# Designing a minibinder for ferrous iron transport protein A

The target is ferrous iron transport protein A from a Clostridiaceae bacterium.

Target sequence: MVPLTCIKPGEECKILRVVGKDNLRSHLKDMGFVPGSSIQLICANCDNVICKLKNTRIAIDQDIARKIMV

Starting binder: GVEEVRKLLKRFQRAISKALGSDSFYFSSSPKSARRIRPRDLRRFIEKARKAIRIVNRELRRDPRDRRLRQFLRMFIEFLKMLLEIRKRRQ

This is the structural model for those sequences.
């Protein structure tokens, strides 16, 4: 189990869980970051990750991406 | 070079976060997130993204094999796609 920040661009994986404070976890759940969902890493740099969840692109900080376990 | 482009991306992200009223950067092309951006800000962000793409392409002509510049280019292209999707949904 590794943070989303550890996978390579183009890879698709399944979310195992989301960690962090209740407000952040609830917000990420509302955006679709729930266990069992498929997520594709589109691109990343040192500050941000862009991923695709179903048909929606989501850009998040590296700090947030580290809380998504895959 | 790379540092100029990194600073450009940070300024772009701060502008989006400020427009969304958030301390953390997250940005989604979903319909719900799309409604949070004012039309004037959306136009401004599209222009900024297009300008950034031109700047990164200029830097890539000087150093075509720089992986970090290519990563920044891909990042700005994806941001532009998200902004254009939001604009389309408002029409």
């Amino acid at each position: 189990m590794v943070p989303l920040t550890c996978i390579k661009p183009g890879e698709e994986c399944k979310i195992l869980r989301v960690v962090g404070k209740d407000n952040l976890r609830s917000h990420l759940k509302d955006m679709g970051f729930v266990p069992g969902s498929s997520i594709q890493l589109i691109c990343a740099n040192c500050d941000n990750v862009i991923c695709k969840l179903k048909n929606t692109r989501i850009a998040i900080d590296q700090d947030i991406a580290r809380k998504i376990m895959v | 070079g790379v540092e100029e482009v990194r600073k450009l991306l940070k300024r772009f992200q701060r502008a989006i976060s400020k427009a969304l009223g958030s301390d953390s950067f997250y940005f989604s092309s979903s319909p719900k997130s799309a409604r949070r951006i004012r039309p004037r800000d959306l136009r401004r962000f599209i222009e900024k993204a297009r300008k950034a793409i031109r700047i990164v392409n200029r830097e890539l002509r000087r150093d075509p094999r720089d992986r970090r510049l290519r990563q920044f280019l891909r990042m700005f292209i994806e941001f532009l796609k998200m902004l254009l999707e939001i604009r389309k949904r408002r029409q």

Every structure here, and every gain, loss or tie, is a computational estimate rather than a measurement.

## S29G + E78L

Problem: How does S29G + E78L compare with the starting binder, our first reference?

Solution: It underperforms in silico. Gly29 keeps the backbone hydrogen bond to target Arg57. Leu78 still rests on target Cys43 and Ile50, but loses glutamate's contact with Ile42 and salt bridge to Arg57. That loss or glycine's flexibility could be responsible.

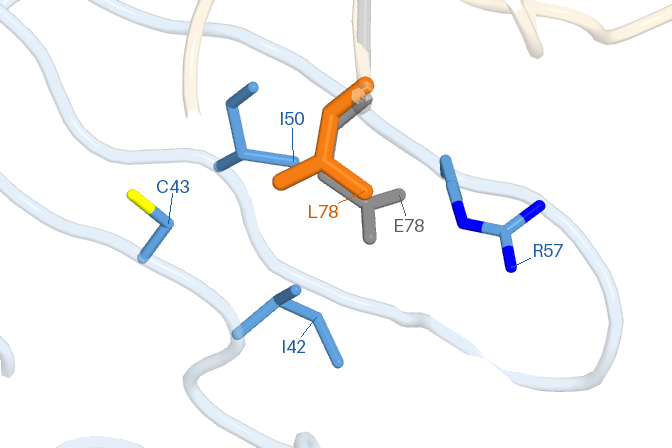
E78L near target Ile42, Cys43, Ile50 and Arg57, with the old side chain gray, the new one orange and target residues blue. In every panel, a dashed line is a polar contact in that particular model; some don't hold up in repeat predictions, and the text doesn't count them.

## K81E

Problem: What does reversing a charge with K81E do?

Solution: The candidate underperforms badly in silico. Lys81 sits near the similarly charged target Arg57, so glutamate looks attractive, yet no reliable binding pose emerges to explain the drop.

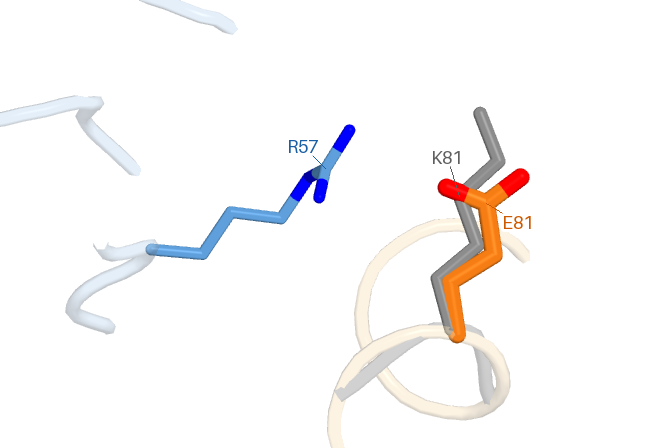
K81E beside target Arg57, with the variant overlaid on the earlier design's pose.

## Y26I + S29D + I55V

Problem: How does Y26I + S29D + I55V fare?

Solution: It outperforms the reference in silico by a wide margin and replaces it. On the binder's strand, Ile26 trades tyrosine's hydrogen bond to target His27 for hydrophobic packing against Ile60 and Ile64, keeping Met31. Asp29 retains the backbone pairing with target Arg57 and adds a salt bridge to it. Val55 makes no lasting target contact. The first two mutations plausibly drive the gain, though none is tested alone.

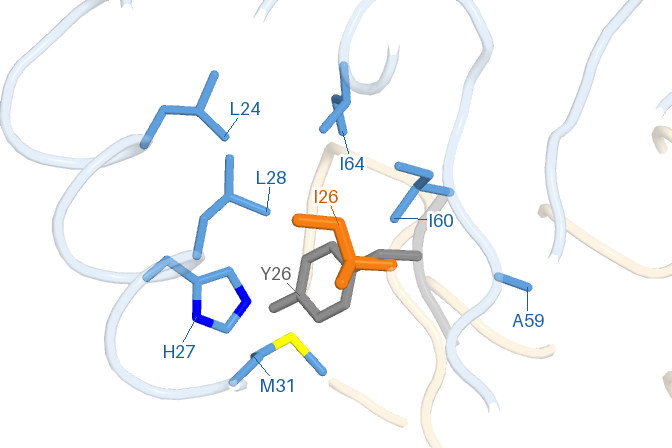
Y26I among target His27, Met31, Ile60 and Ile64.

## F79L

Problem: What happens with F79L, in the binder's fourth helix?

Solution: This candidate outperforms in silico and becomes the reference. Phe79 touches target Ile50 and Ala59, while Leu79 keeps only Ile50. The smaller side chain may let the helix settle more comfortably, and binder Lys81 no longer crowds target Arg57.

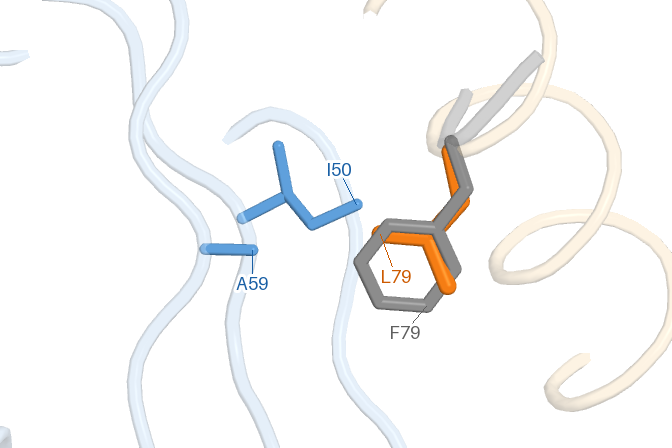
F79L beside target Ile50 and Ala59.

## I26F + M82I

Problem: Is I26F + M82I a useful exchange of hydrophobic residues?

Solution: No, it underperforms heavily in silico. Phe26 reaches target Leu28 and Ile58 but loses Ile64. Where Met82 spans target Ile50, Arg57, Ile58 and Ala59, Ile82 touches only Arg57. The shorter, branched residue probably fills that space poorly, although Phe26 may share the blame.

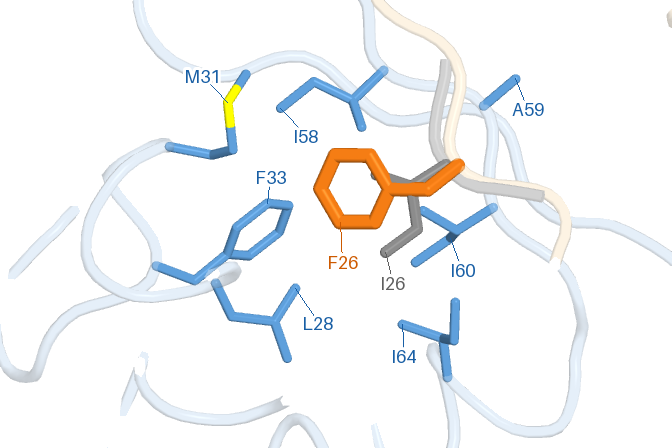
I26F among target Leu28, Met31, Ile58, Ile60 and Ile64.

## F27M + S30Y

Problem: Where does F27M + S30Y land?

Solution: Far below the reference in silico. Met27 preserves the backbone hydrogen bond to target Ala59. Ser30 sits against target Thr56, whereas Tyr30 only grazes Thr56 and Asp30. The loop may not accommodate a ring, or the binder may miss Phe27's support.

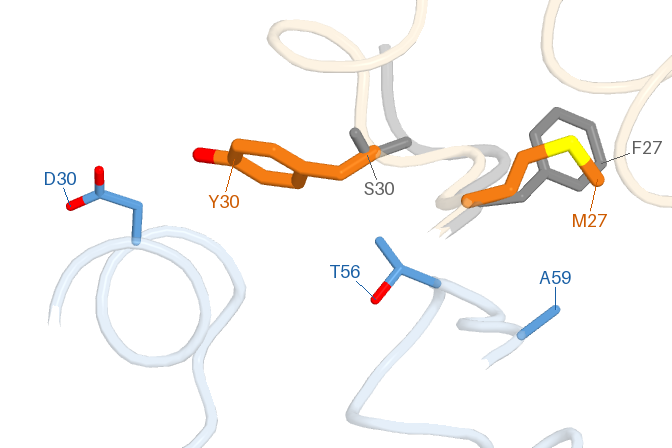
F27M and S30Y with target Asp30, Thr56 and Ala59.

## E78R + L79A

Problem: What follows from mutating neighbors with E78R + L79A?

Solution: The pair underperforms severely in silico. No dependable pose is predicted, so explanations are tentative. Arginine replaces the salt-bridge partner of target Arg57 with a potentially repulsive charge, and alanine removes most of the side chain covering target Ile50.

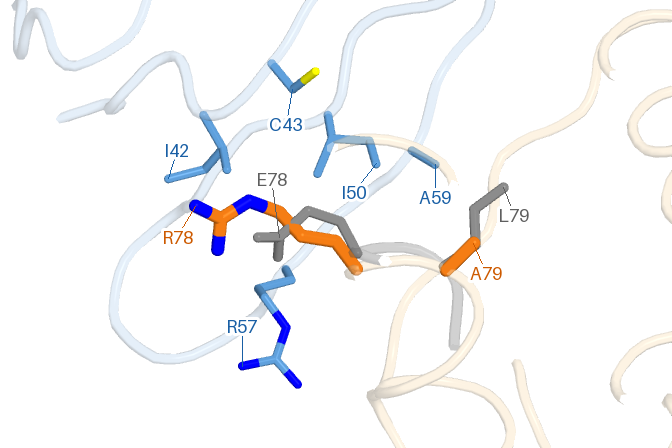
E78R and L79A with target Cys43, Ile50, Arg57 and Ala59.

## F27Y + S28Q + K81Q

Problem: How do the polar side chains of F27Y + S28Q + K81Q perform?

Solution: They underperform in silico. Tyr27 adds packing on target Ala59. Gln28, unlike the loosely engaged serine, leans on target Met31 and Ile58 and hydrogen-bonds to Thr56. Gln81 remains marginal. However, binder Phe25 leaves target Ala59 and Ile60, and binder Ser30 leaves Thr56, so the new contacts may displace useful ones.

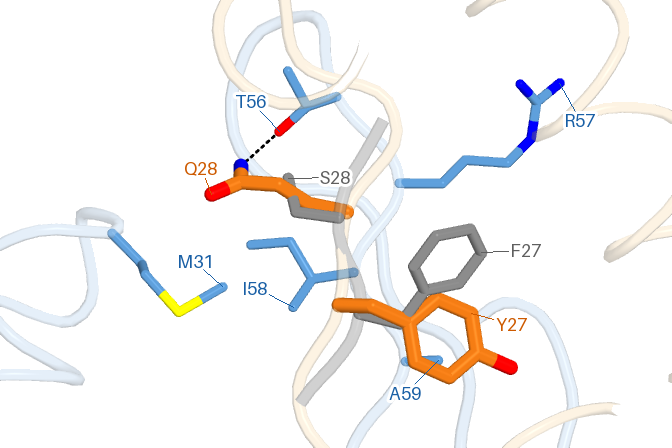
S28Q and F27Y with target Met31, Thr56, Ile58 and Ala59.

## S24E

Problem: Does S24E, in the loop before the strand, matter?

Solution: It ties in silico, so the reference stays. Glu24 rests against target Ile64, which serine only brushes, but a charged side chain probably gains little from that hydrophobic surface.

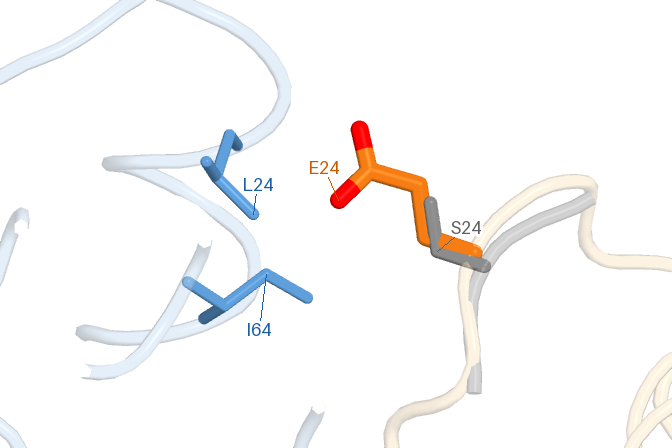
S24E near target Leu24 and Ile64.

## Q13K + E78T

Problem: What is the effect of Q13K + E78T?

Solution: The candidate outperforms in silico, and both mutations enter the reference. Lys13, in the first helix, keeps the hydrogen bond to target Asn48 and adds a salt bridge to Asp61. Thr78 retains target Cys43 and Ile50 while giving up Ile42 and the Arg57 salt bridge. That bridge is evidently dispensable here, perhaps because binder Asp29 now pairs with Arg57. Either mutation could supply the gain.

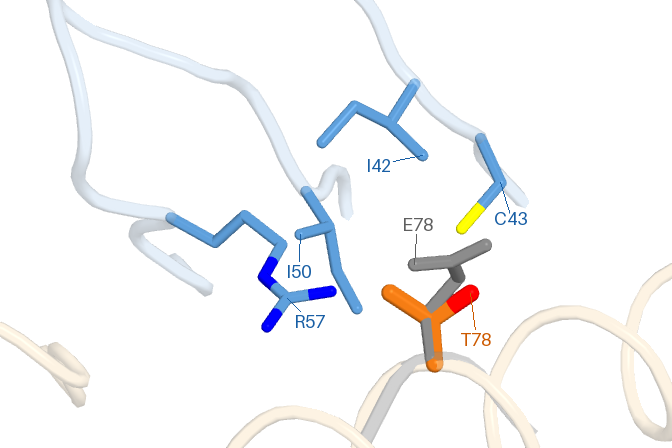
E78T among target Ile42, Cys43, Ile50 and Arg57.

## S28Q + Q71Y + E85H

Problem: How does the binder respond to S28Q + Q71Y + E85H?

Solution: It underperforms sharply in silico. Gln28 again hydrogen-bonds to target Thr56. Tyr71 loses glutamine's packing on target Asn45, and His85, like the glutamate it replaces, hardly reaches Arg57. Binder Arg6 also leaves target Cys46 and Asp47. Loosening around this target loop may contribute, as may Gln28.

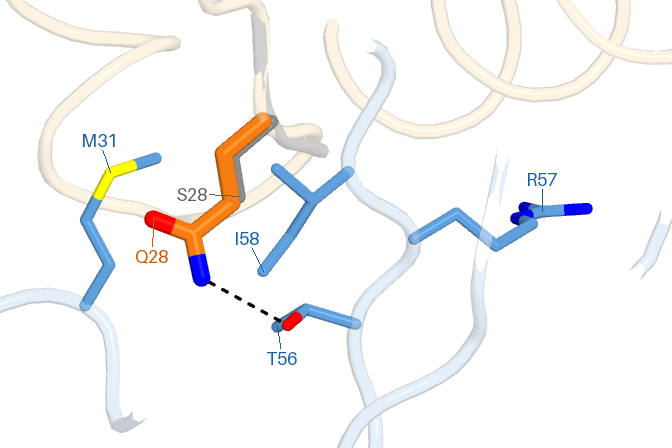
S28Q near target Met31, Thr56, Arg57 and Ile58.

## S28A + M75V

Problem: What comes of trimming side chains with S28A + M75V?

Solution: The result is level in silico, leaving the reference in place. Ala28 is as lightly engaged as serine. Val75 keeps target Ala44 and Asn45 but loses methionine's reach to Cys43, Asn48 and Ile50, surprisingly at no clear cost.

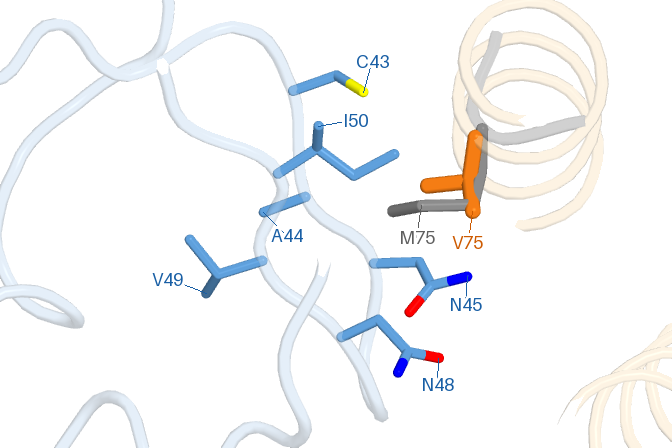
M75V beside target Cys43, Ala44, Asn45, Asn48 and Ile50.

## M75V

Problem: What does M75V do alone?

Solution: It matches the reference in silico and is not kept. Val75 again touches only target Ala44 and Asn45, suggesting that methionine's wider reach is optional.

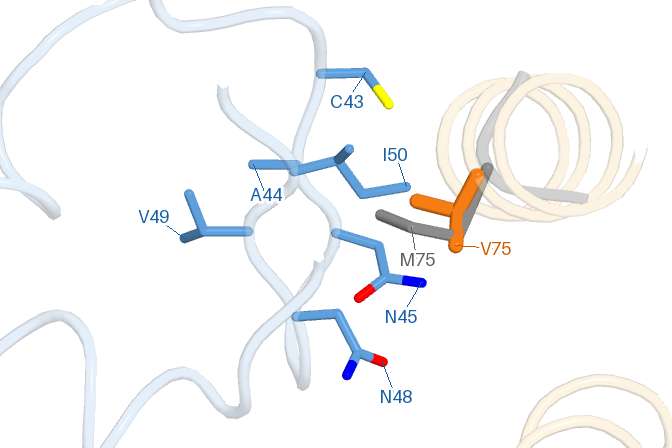
M75V, as a single mutation, near target Ala44, Asn45 and Ile50.

## R11A + S28A

Problem: Do the alanines of R11A + S28A change anything?

Solution: Performance holds steady in silico, and so does the reference. Binder position 11 has no stable target contact either way. Ala28 now nestles against target Ile58, while binder Ser30 loses Thr56. Small residues seem interchangeable at position 28.

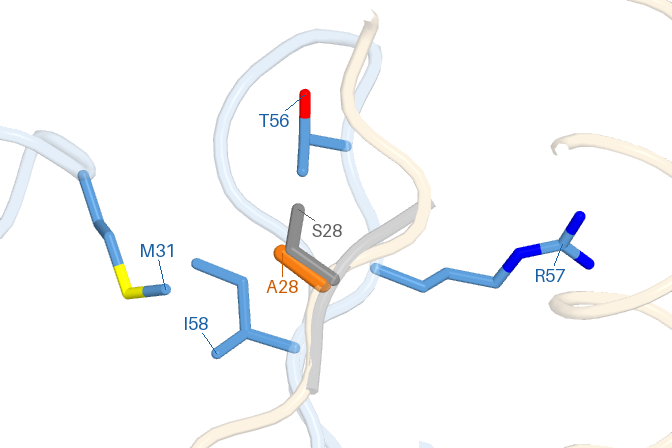
S28A near target Met31, Thr56, Arg57 and Ile58.

## F27L + M82Q

Problem: How does F27L + M82Q compare?

Solution: This pair underperforms in silico. Leu27 keeps the backbone bond to target Ala59. Gln82 hydrogen-bonds to the backbone of target Arg57 but loses Ile50, Ile58 and Ala59. A polar amide likely suits that greasy patch less well than methionine, though losing the Phe27 ring may also count.

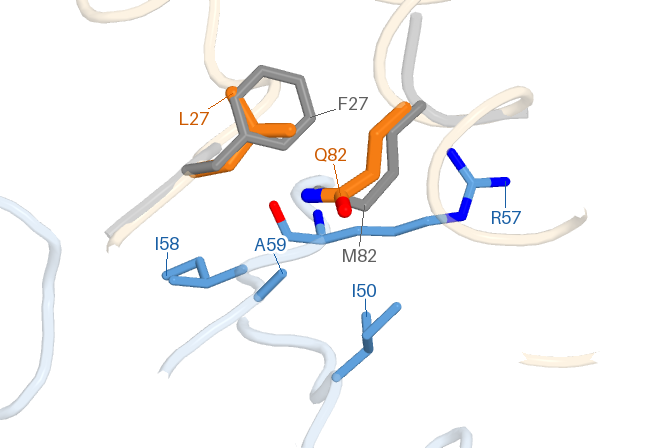
M82Q and F27L with target Ile50, Arg57, Ile58 and Ala59.

## S33M

Problem: What does S33M bring to the second helix?

Solution: It draws level in silico and is not carried forward. Ser33 makes no persistent target contact, and methionine only skims target Met31, probably too lightly to matter.

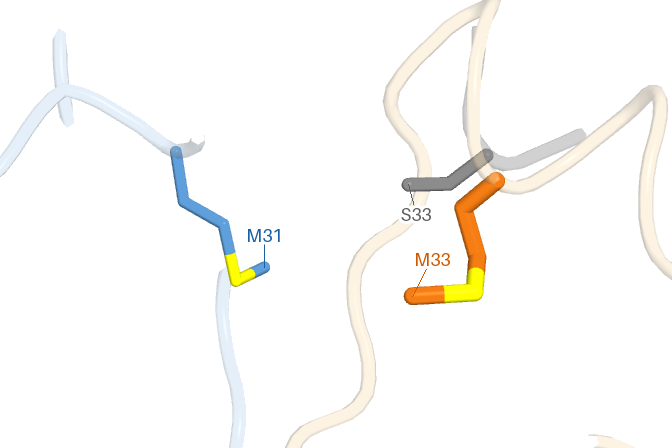
S33M near target Met31.

## R74Q

Problem: What happens when R74Q removes a positive charge?

Solution: The effect is neutral in silico, so the reference stands. Both side chains lie against target Cys43, suggesting that this contact needs no charge.

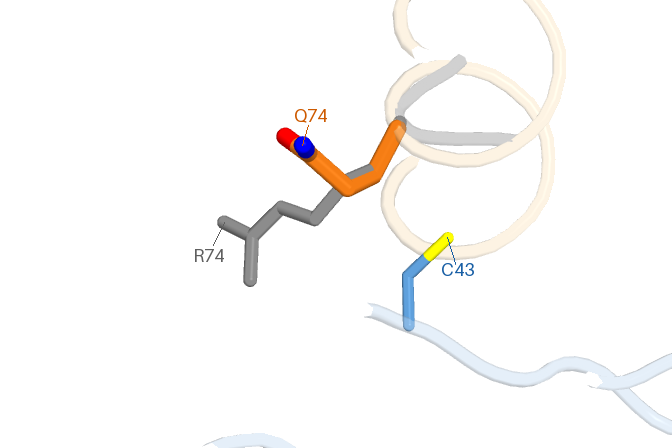
R74Q beside target Cys43.

## What the target wants

The best design carries Q13K + Y26I + S29D + I55V + E78T + F79L. It far outperforms the start in silico, with a confidently predicted interface.

Final binder: GVEEVRKLLKRFKRAISKALGSDSFIFSDSPKSARRIRPRDLRRFIEKARKAIRVVNRELRRDPRDRRLRQFLRMFITLLKMLLEIRKRRQ

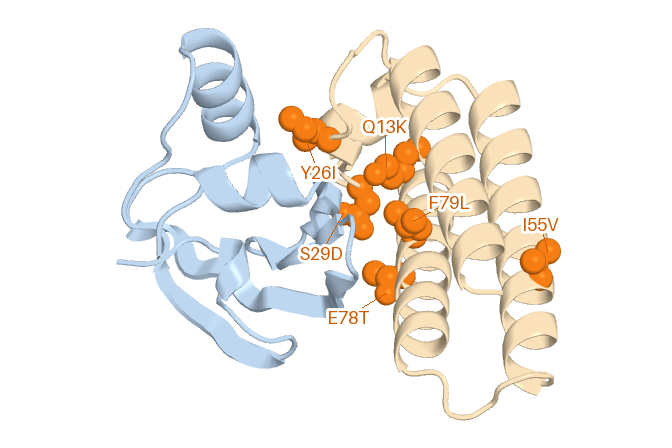
The final complex, with the target pale blue, the binder pale orange and side chains that differ from the start as orange spheres.

The predictions favor a binder that pairs its backbone with the target's strand, through Phe27 to target Ala59 and Asp29 to target Arg57. Alongside, they favor aliphatic Ile26 against target Met31, Ile60 and Ile64. In the fourth helix, they prefer leucine to phenylalanine at 79, over target Ile50, and long, nonpolar Met82 across target Ile50, Ile58 and Ala59. Compact Thr78 fits beside them, while positions 74 and 75 tolerate glutamine and valine, respectively.

The favored charges are binder Asp29 facing target Arg57 and binder Lys13 facing target Asp61, though both arrive with other mutations.

The clearest change to avoid is K81E. Candidates that replace Phe27 or Met82, put glutamine at 28 or tyrosine at 30 or 71, or combine Arg78 with Ala79 also underperform in silico, but always with several mutations at once, so individual blame is uncertain.